An isoleucine in the loop at the amino terminus of HigA, a bacterial addiction module antidote protein, is the hub of this binding site: CDR1, CDR3 and the framework of the starting nanobody all meet it. Nearby helices offer a mix of nonpolar side chains, glutamates and an arginine.

Target sequence: MKKIPNVHPGEILYEEFLLPMNITAYRLAKETKLNPTRISEIIHGKRGISADTALRFSKFFGNSVEFWMGIQDEYEIREERERISSELKEIKNYKELINA

Starting nanobody: EVQLVESGGGLVQPGGSLTLSCAASGSTGIILISAWYRQAPGKKRELVAGILIFGRTYYADSVKGRFTISRDNAKNSVYLQMNSLRAEDTAVYYCAVLVINSGNGDHWGQGTLVTVSS

Predicted structure:
Amino acid sequence: MKKIPNVHPGEILYEEFLLPMNITAYRLAKETKLNPTRISEIIHGKRGISADTALRFSKFFGNSVEFWMGIQDEYEIREERERISSELKEIKNYKELINA
Amino acid sequence: EVQLVESGGGLVQPGGSLTLSCAASGSTGIILISAWYRQAPGKKRELVAGILIFGRTYYADSVKGRFTISRDNAKNSVYLQMNSLRAEDTAVYYCAVLVINSGNGDHWGQGTLVTVSS
């Protein structure tokens, strides 16, 4: 039994924007003035979305920059929470330290 | 924070149909994934179907062709149409969502019982 699967921003970009809009990765790179390799890496889950990339996508697609930064942040937090969950359990909240 | 209320569960005969509904309300946030899970007595909770923010769907193999997930953005609701029900579909069905920038990610409803029995 697992939580809802984590979704890399590249999957959202490809499946929810490029495919439905009939826009190729090459055209996206051209229109946003990004390196085609960067776009390919994002789509394939090898690279995240930086603030620079988020601004360019926001301008091109017309949605908010906060959308792109938000899906990137959510992905990273979910990945890291899983990876370091044991260590997180050992970190005490500041209020616990004051009340100890 | 988002709140989820499931409805539509009940008793149905094998071969019958039910539609489950999940109404979302509450604080702001963008729902990236909406999903239905189910848990039968003595079994682990399992994914049934999911729908991404702009409409891509996915299904467990055991329900493909019988169940359809859909969403009505105007009503902030997600639906699970269940056709050709079998005894094995008896379970508590849970609505779940992944909200962008929640930090925790997942929100769950209380569940709705579906019983498929003669």

Structures and binding outcomes here are predictions, drawn from scoring a modeled interface rather than from measurement. Residues are numbered sequentially along each chain, not by an antibody scheme, which makes that isoleucine target Ile4. Every edit is made to the binder, on the current lead, which at first is the starting nanobody.

## Round 1

What does Ile33→Pro + Phe54→Leu do?

Result: The pair is expected to reduce affinity and is dropped. In CDR1, Ile33 rests against target Ile4 and Val7; in CDR2, Phe54 lies against target Glu16, Phe17 and Phe67. The variant cannot be placed reliably. Proline may distort the backbone and leucine may cover less surface, but their effects cannot be separated.

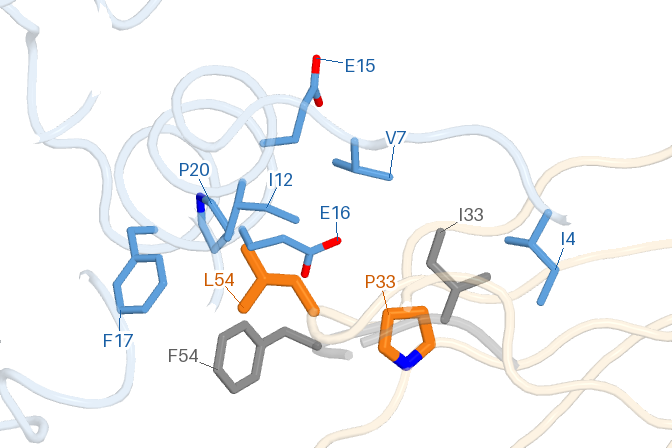
Ile33→Pro + Phe54→Leu, overlaid on the earlier pose near target Ile4, Val7, Glu16 and Phe17, with old side chains gray, new ones orange and target residues blue. These views use one predicted model apiece and draw its polar contacts as dashes; only those that persist from model to model count as bonds in the text.

## Round 2

How does Asn104→Ser + Asp106→Glu, in CDR3, fare?

Result: It is predicted to boost binding and becomes the current lead. Glu106 keeps the salt bridge to target Arg78 and the packing against Ile4, while exchanging a hydrogen bond to the Ile4 backbone for contact with target Lys3. Position 104 only grazes the target either way. The longer acid may span this gap better, though neither edit is tested alone.

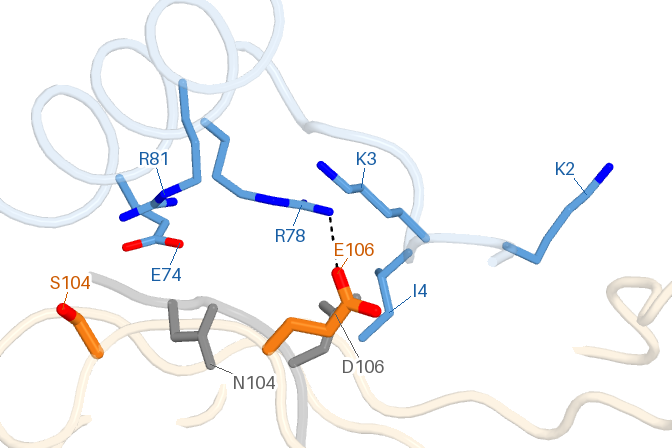
Asn104→Ser + Asp106→Glu beside target Lys3, Ile4, Glu74 and Arg78.

## Round 3

What follows from Thr57→Ala in CDR2?

Result: The edit is predicted to be harmless, with no real gain, and is not kept. Neither side chain makes lasting contact with the target, which probably explains the tie. Framework Arg45 comes near the like-charged target Lys3 without evident cost.

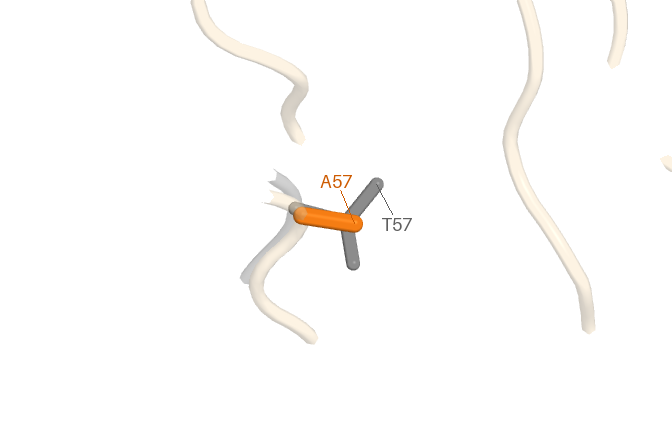
Thr57→Ala, with no target residue near enough to draw.

## Round 4

Where does Leu98→Val + Gly105→Ser, in CDR3, land?

Result: It scores below the current lead. Leu98 touches target Ile4, Glu74 and Arg78, whereas the shorter valine reaches only Glu74. Ser105 adds a hydrogen bond to Glu74 and binder Ile100 picks up target Phe67, but binder Arg56 stops packing against target Glu15. The lost packing plausibly outweighs the gains.

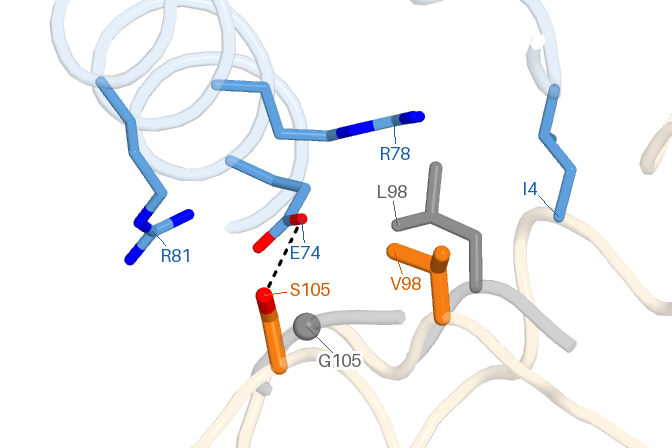
Leu98→Val + Gly105→Ser near target Ile4, Glu74 and Arg78.

## Round 5

What is the effect of Phe54→Arg + Arg56→Asn in CDR2?

Result: Predicted binding is about unchanged, so the current lead stays. Arg54 gives up target Phe67, still lies against Glu16 and Phe17, and adds backbone-mediated hydrogen bonds with Glu16. Asn56 bonds to Glu16 through its own backbone but forfeits the packing and salt bridge with target Glu15. A gain and a loss may be cancelling.

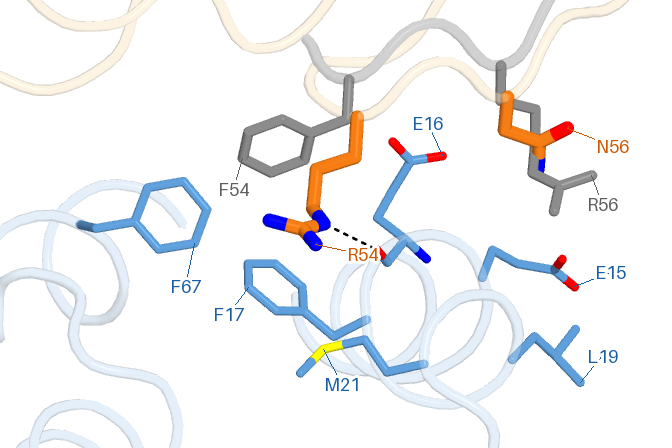
Phe54→Arg + Arg56→Asn with target Glu15, Glu16, Phe17 and Phe67.

## Round 6

How does Ile100→Leu + Glu106→Asp compare with the current lead?

Result: It is far inferior by the score. In CDR3, Ile100 sits on target Gly70, Ile71 and Glu74, and Glu106 pairs with target Arg78. The variant has no dependable pose. Aspartate made that same salt bridge in the starting design, so suspicion falls more on the leucine.

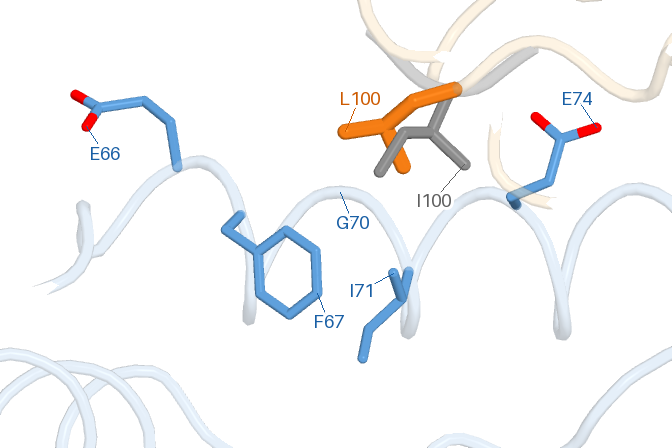
Ile100→Leu near target Phe67, Gly70, Ile71 and Glu74.

## Round 7

What does Ile100→Leu do alone?

Result: It is expected to reduce affinity sharply. Again the binder cannot be positioned with confidence, so this edit suffices for a large loss. Target Gly70 has no side chain, leaving a shallow spot on the helix. Isoleucine, branched next to the backbone, may fit there in a way its equally nonpolar isomer cannot.

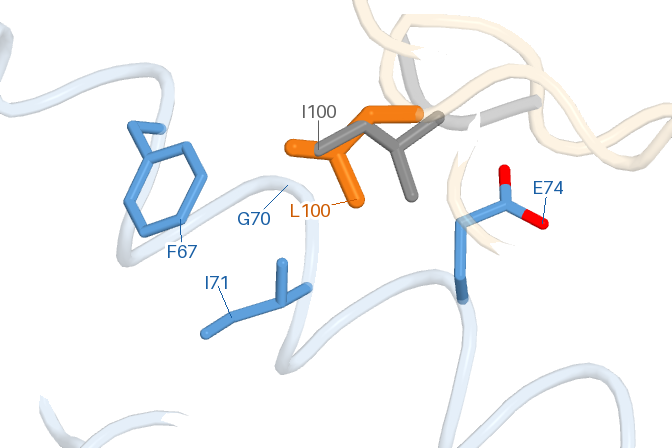
Ile100→Leu beside target Gly70, Ile71 and Glu74.

## Round 8

What happens with Arg56→Tyr + Leu98→Tyr?

Result: The pair is predicted to diminish binding and is set aside. Tyrosine cannot reproduce the salt bridge from binder Arg56 to target Glu15, and its ring may crowd the space Leu98 fills among target Ile4, Glu74 and Arg78. With no trustworthy model of the new complex, either could be responsible.

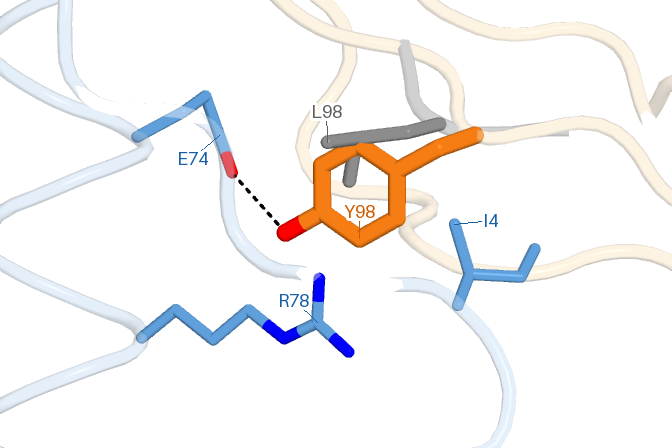
Leu98→Tyr among target Ile4, Glu74 and Arg78.

## Round 9

How does Ser34→Ala + Phe54→Arg fare?

Result: It is expected to enhance affinity and becomes the current lead. Arg54 again trades target Phe67 for hydrogen bonds with Glu16, and its positive charge should suit this acidic stretch. The backbone of binder Ile53 also bonds to Glu16, while framework Tyr37 loses its packing against target Ile4. Unlike in round 5, binder Arg56 remains, which may explain the difference. Position 34 in CDR1 has no stable target contact before or after, but could contribute indirectly.

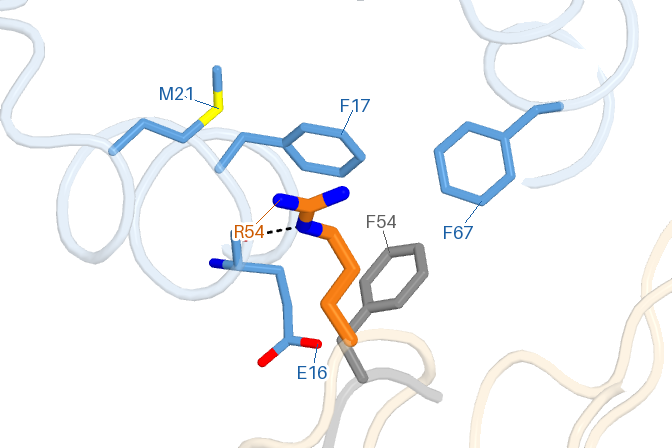
Phe54→Arg with target Glu16, Phe17, Met21 and Phe67.

## Round 10

Where does Arg54→Tyr + Glu106→Tyr land?

Result: It scores far below the current lead. Tyr54 regains target Phe67 but loses the hydrogen bonds with Glu16. Tyr106 has no salt bridge to target Arg78 and only brushes Ile4. The binder shifts, bringing framework Leu47 onto target Lys3 and Ile4 and taking CDR1 Leu32 off target Ile12. Removing both charged anchors may allow this slide.

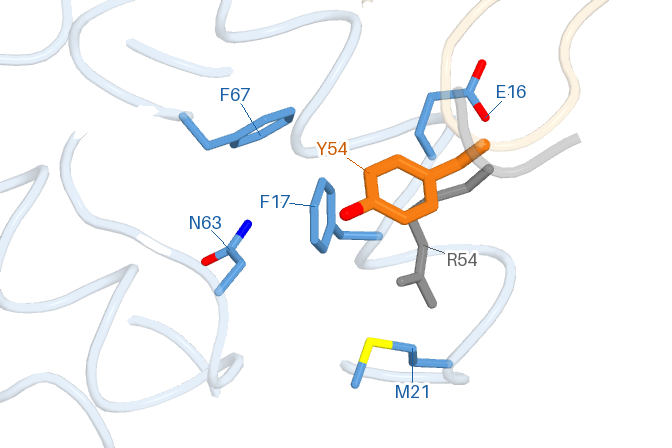
Arg54→Tyr near target Glu16, Phe17 and Phe67.

## Round 11

What is the effect of Arg54→Ile?

Result: The edit is predicted to be very harmful, and no convincing pose emerges. Arginine both lies along target Glu16 and Phe17 and hydrogen-bonds to the Glu16 backbone. Short, branched isoleucine has no side-chain donor and probably lacks the reach as well.

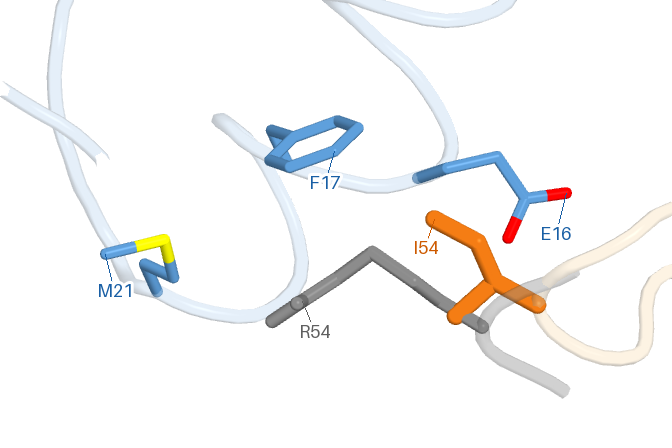
Arg54→Ile beside target Glu16, Phe17 and Met21.

## Round 12

What follows from Leu98→Phe + Ser104→Glu?

Result: Together they are predicted to diminish binding greatly. The variant's placement is uncertain, so explanations are tentative. Phenylalanine may be too bulky for leucine's seat among target Ile4, Glu74 and Arg78. Ser104 only skims Glu74, but a glutamate there could repel it.

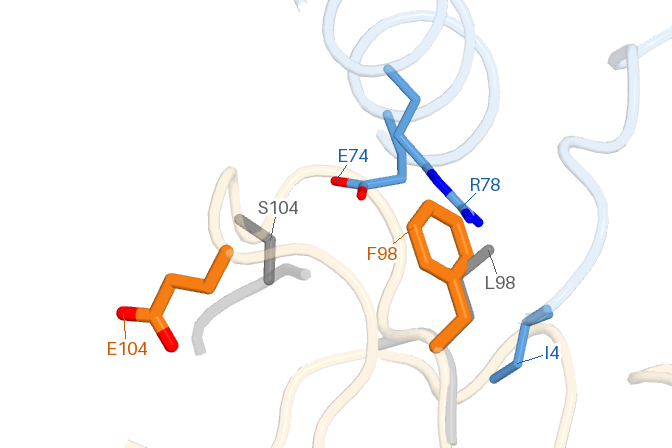
Leu98→Phe + Ser104→Glu, overlaid on the earlier pose near target Ile4, Glu74 and Arg78.

## Round 13

How does Ile53→Leu + Glu106→Leu compare?

Result: By the score it is far inferior, and its pose is unresolved. In CDR2, Ile53 touches target Phe67 and bonds through its backbone to target Glu16. Glu106 lies along target Lys3 and Ile4 and pairs with Arg78. Leucine cannot make that salt bridge, a likely cost, though the altered branching at 53 may also matter.

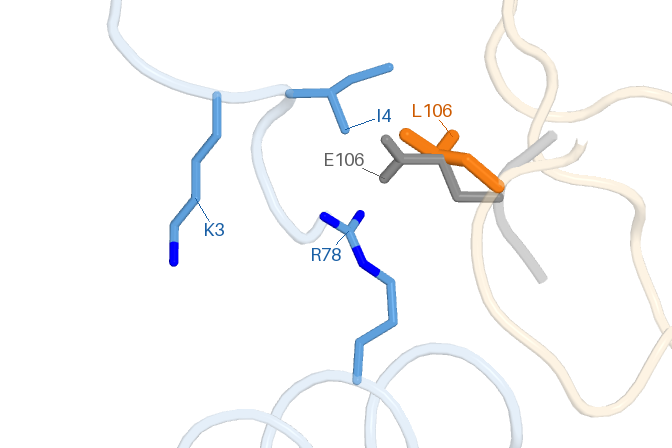
Glu106→Leu with target Lys3, Ile4 and Arg78.

## Round 14

What does Arg54→Ser + Val97→Gln do?

Result: It is expected to reduce affinity. Ser54 still touches and hydrogen-bonds to target Glu16 but no longer reaches Phe17. Binder Ile53 and Arg56 lose their backbone bonds to Glu16, although Arg56 gains a bond to the backbone of target Glu15. Position 97 in CDR3 hardly meets target Ile4 in either form, so the visible losses point toward serine without clearing glutamine.

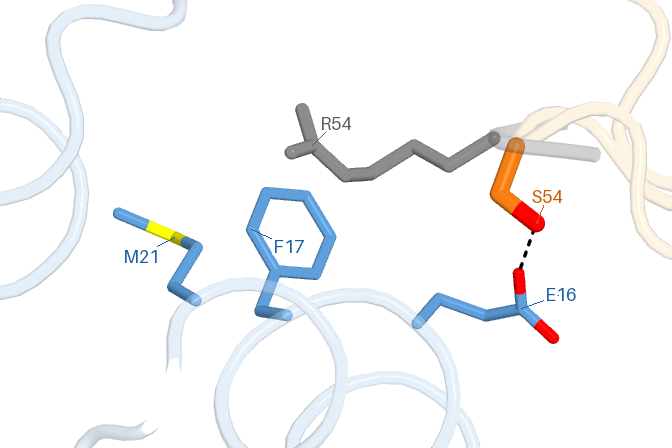
Arg54→Ser near target Glu16, Phe17 and Met21.

## Round 15

What happens with Leu98→Ile?

Result: The variant scores far below the current lead. Ile98 keeps target Ile4 and Arg78 but loses Glu74, as does binder Ile100, and binder Ile53 loses its bond to target Glu16. In return, binder Ala35 and Tyr37 meet Ile4, and the backbone of binder Gly103 bonds to Glu74. Packing against Glu74 may matter, but these contacts do not fully explain so large a drop.

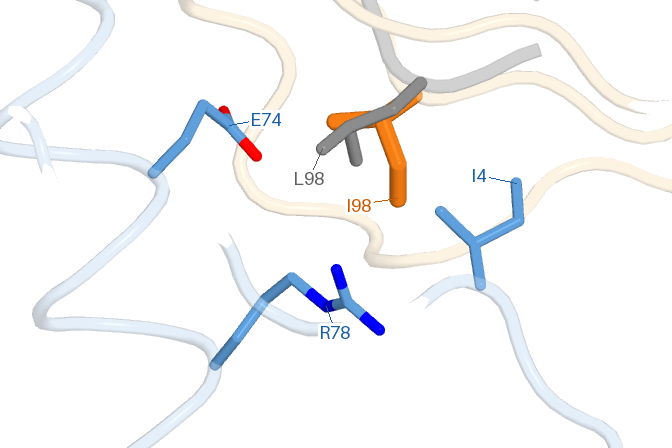
Leu98→Ile among target Ile4, Glu74 and Arg78.

## Round 16

How does Ile100→Phe fare?

Result: It is predicted to be strongly harmful. In the current lead, Ile100 nestles against target Phe67, Gly70, Ile71 and Glu74; with phenylalanine, no reliable arrangement appears. Since leucine also fares badly, this patch seems to select for shape beyond nonpolar character.

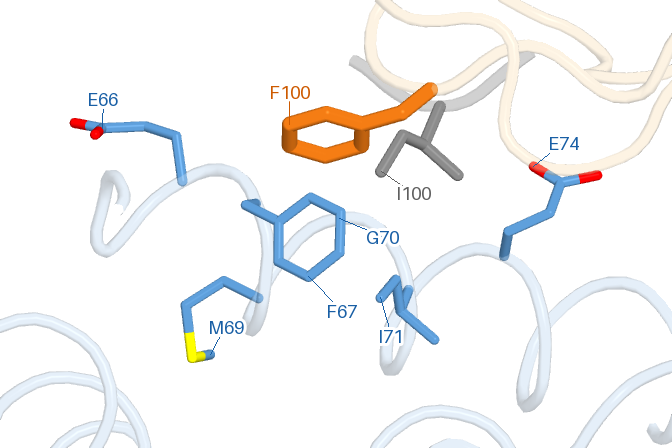
Ile100→Phe, overlaid on the earlier pose near target Phe67, Gly70, Ile71 and Glu74.

## Round 17

What is the effect of Leu98→Gly + Glu106→Leu?

Result: The pair is expected to reduce affinity greatly, and the complex cannot be modeled with confidence. Both original residues contact target Ile4 and Arg78. Glycine removes a side chain and leucine removes a charge, so together they probably undo much of CDR3's hold on that patch.

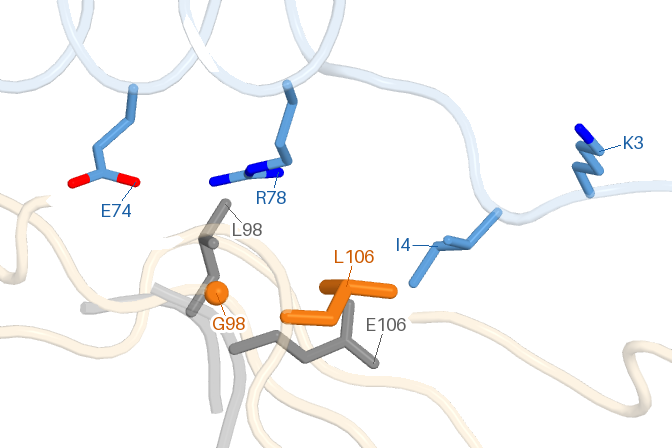
Leu98→Gly + Glu106→Leu with target Lys3, Ile4, Glu74 and Arg78.

## Round 18

Where does Ile30→Val + Arg56→His land?

Result: It scores about level with the current lead and is not kept. In CDR1, Val30 loses only a marginal contact with target Phe67. His56 retains the packing against target Glu15 and the backbone bond to Glu16, but not the Glu15 salt bridge. A new hydrogen bond from binder Tyr58 to target Glu11 may compensate.

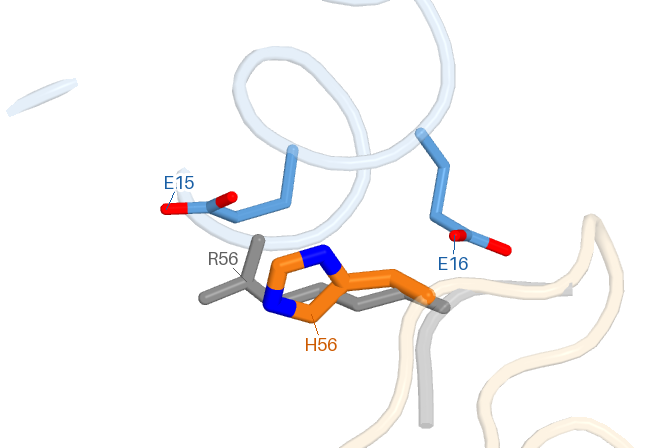
Arg56→His beside target Glu15 and Glu16.

## Round 19

What does Leu52→Tyr in CDR2 do?

Result: It is predicted to be helpful and becomes the current lead. Leu52 touches only target Glu16; tyrosine keeps that contact, reaches target Ile12 and hydrogen-bonds to Glu11. Binder Leu32 gains target Val7, while binder Ile53 and Arg56 lose their backbone bonds to Glu16. A ring tipped with a hydroxyl seems well matched to a nonpolar patch edged by acid.

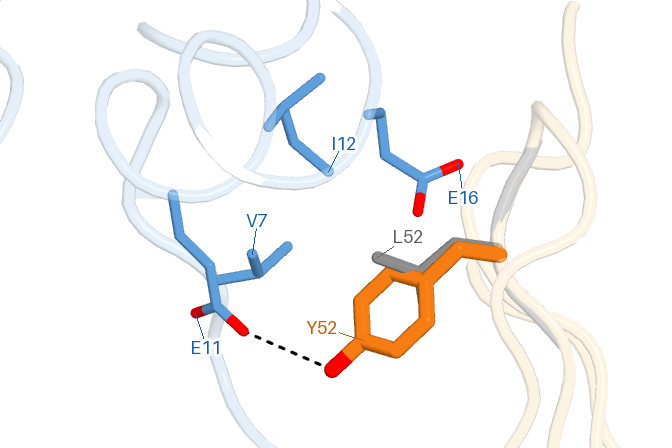
Leu52→Tyr with target Val7, Glu11, Ile12 and Glu16.

## The design and its lessons

The best design is that of round 19, carrying Ser34→Ala + Leu52→Tyr + Phe54→Arg + Asn104→Ser + Asp106→Glu. It scores far above the starting nanobody, and its interface is predicted with moderate confidence.

Final sequence: EVQLVESGGGLVQPGGSLTLSCAASGSTGIILIAAWYRQAPGKKRELVAGIYIRGRTYYADSVKGRFTISRDNAKNSVYLQMNSLRAEDTAVYYCAVLVINSGSGEHWGQGTLVTVSS

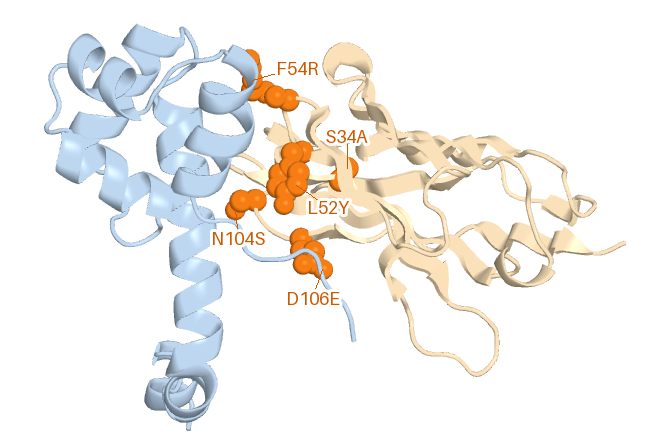
The whole final complex, with the target pale blue, the binder pale orange and side chains that differ from the start as orange spheres.

In CDR3, the predictions favor closely fitted aliphatic side chains and an acid: Leu98 among target Ile4, Glu74 and Arg78, Ile100 over target Gly70 and Ile71, and Glu106 paired with Arg78. Binder Leu32, Ile33, Tyr37 and Ala96 complete the hold on the target's amino-terminal loop, with Tyr37 bonding to its backbone, though none of these is tested alone.

In CDR2, they favor side chains that both pack and make polar contacts along the target's acidic helix: Tyr52 for Glu11 and Ile12, and Arg54 for Glu16 and Phe17. Binder position 56, facing target Glu15, looks more tolerant, and position 57 accepts alanine.

The predictions argue against reshaping binder positions 98 and 100, even by swapping leucine and isoleucine, and against isoleucine at 54. On the weaker evidence of paired edits, they also disfavor leucine or serine at 54 and an uncharged residue at 106.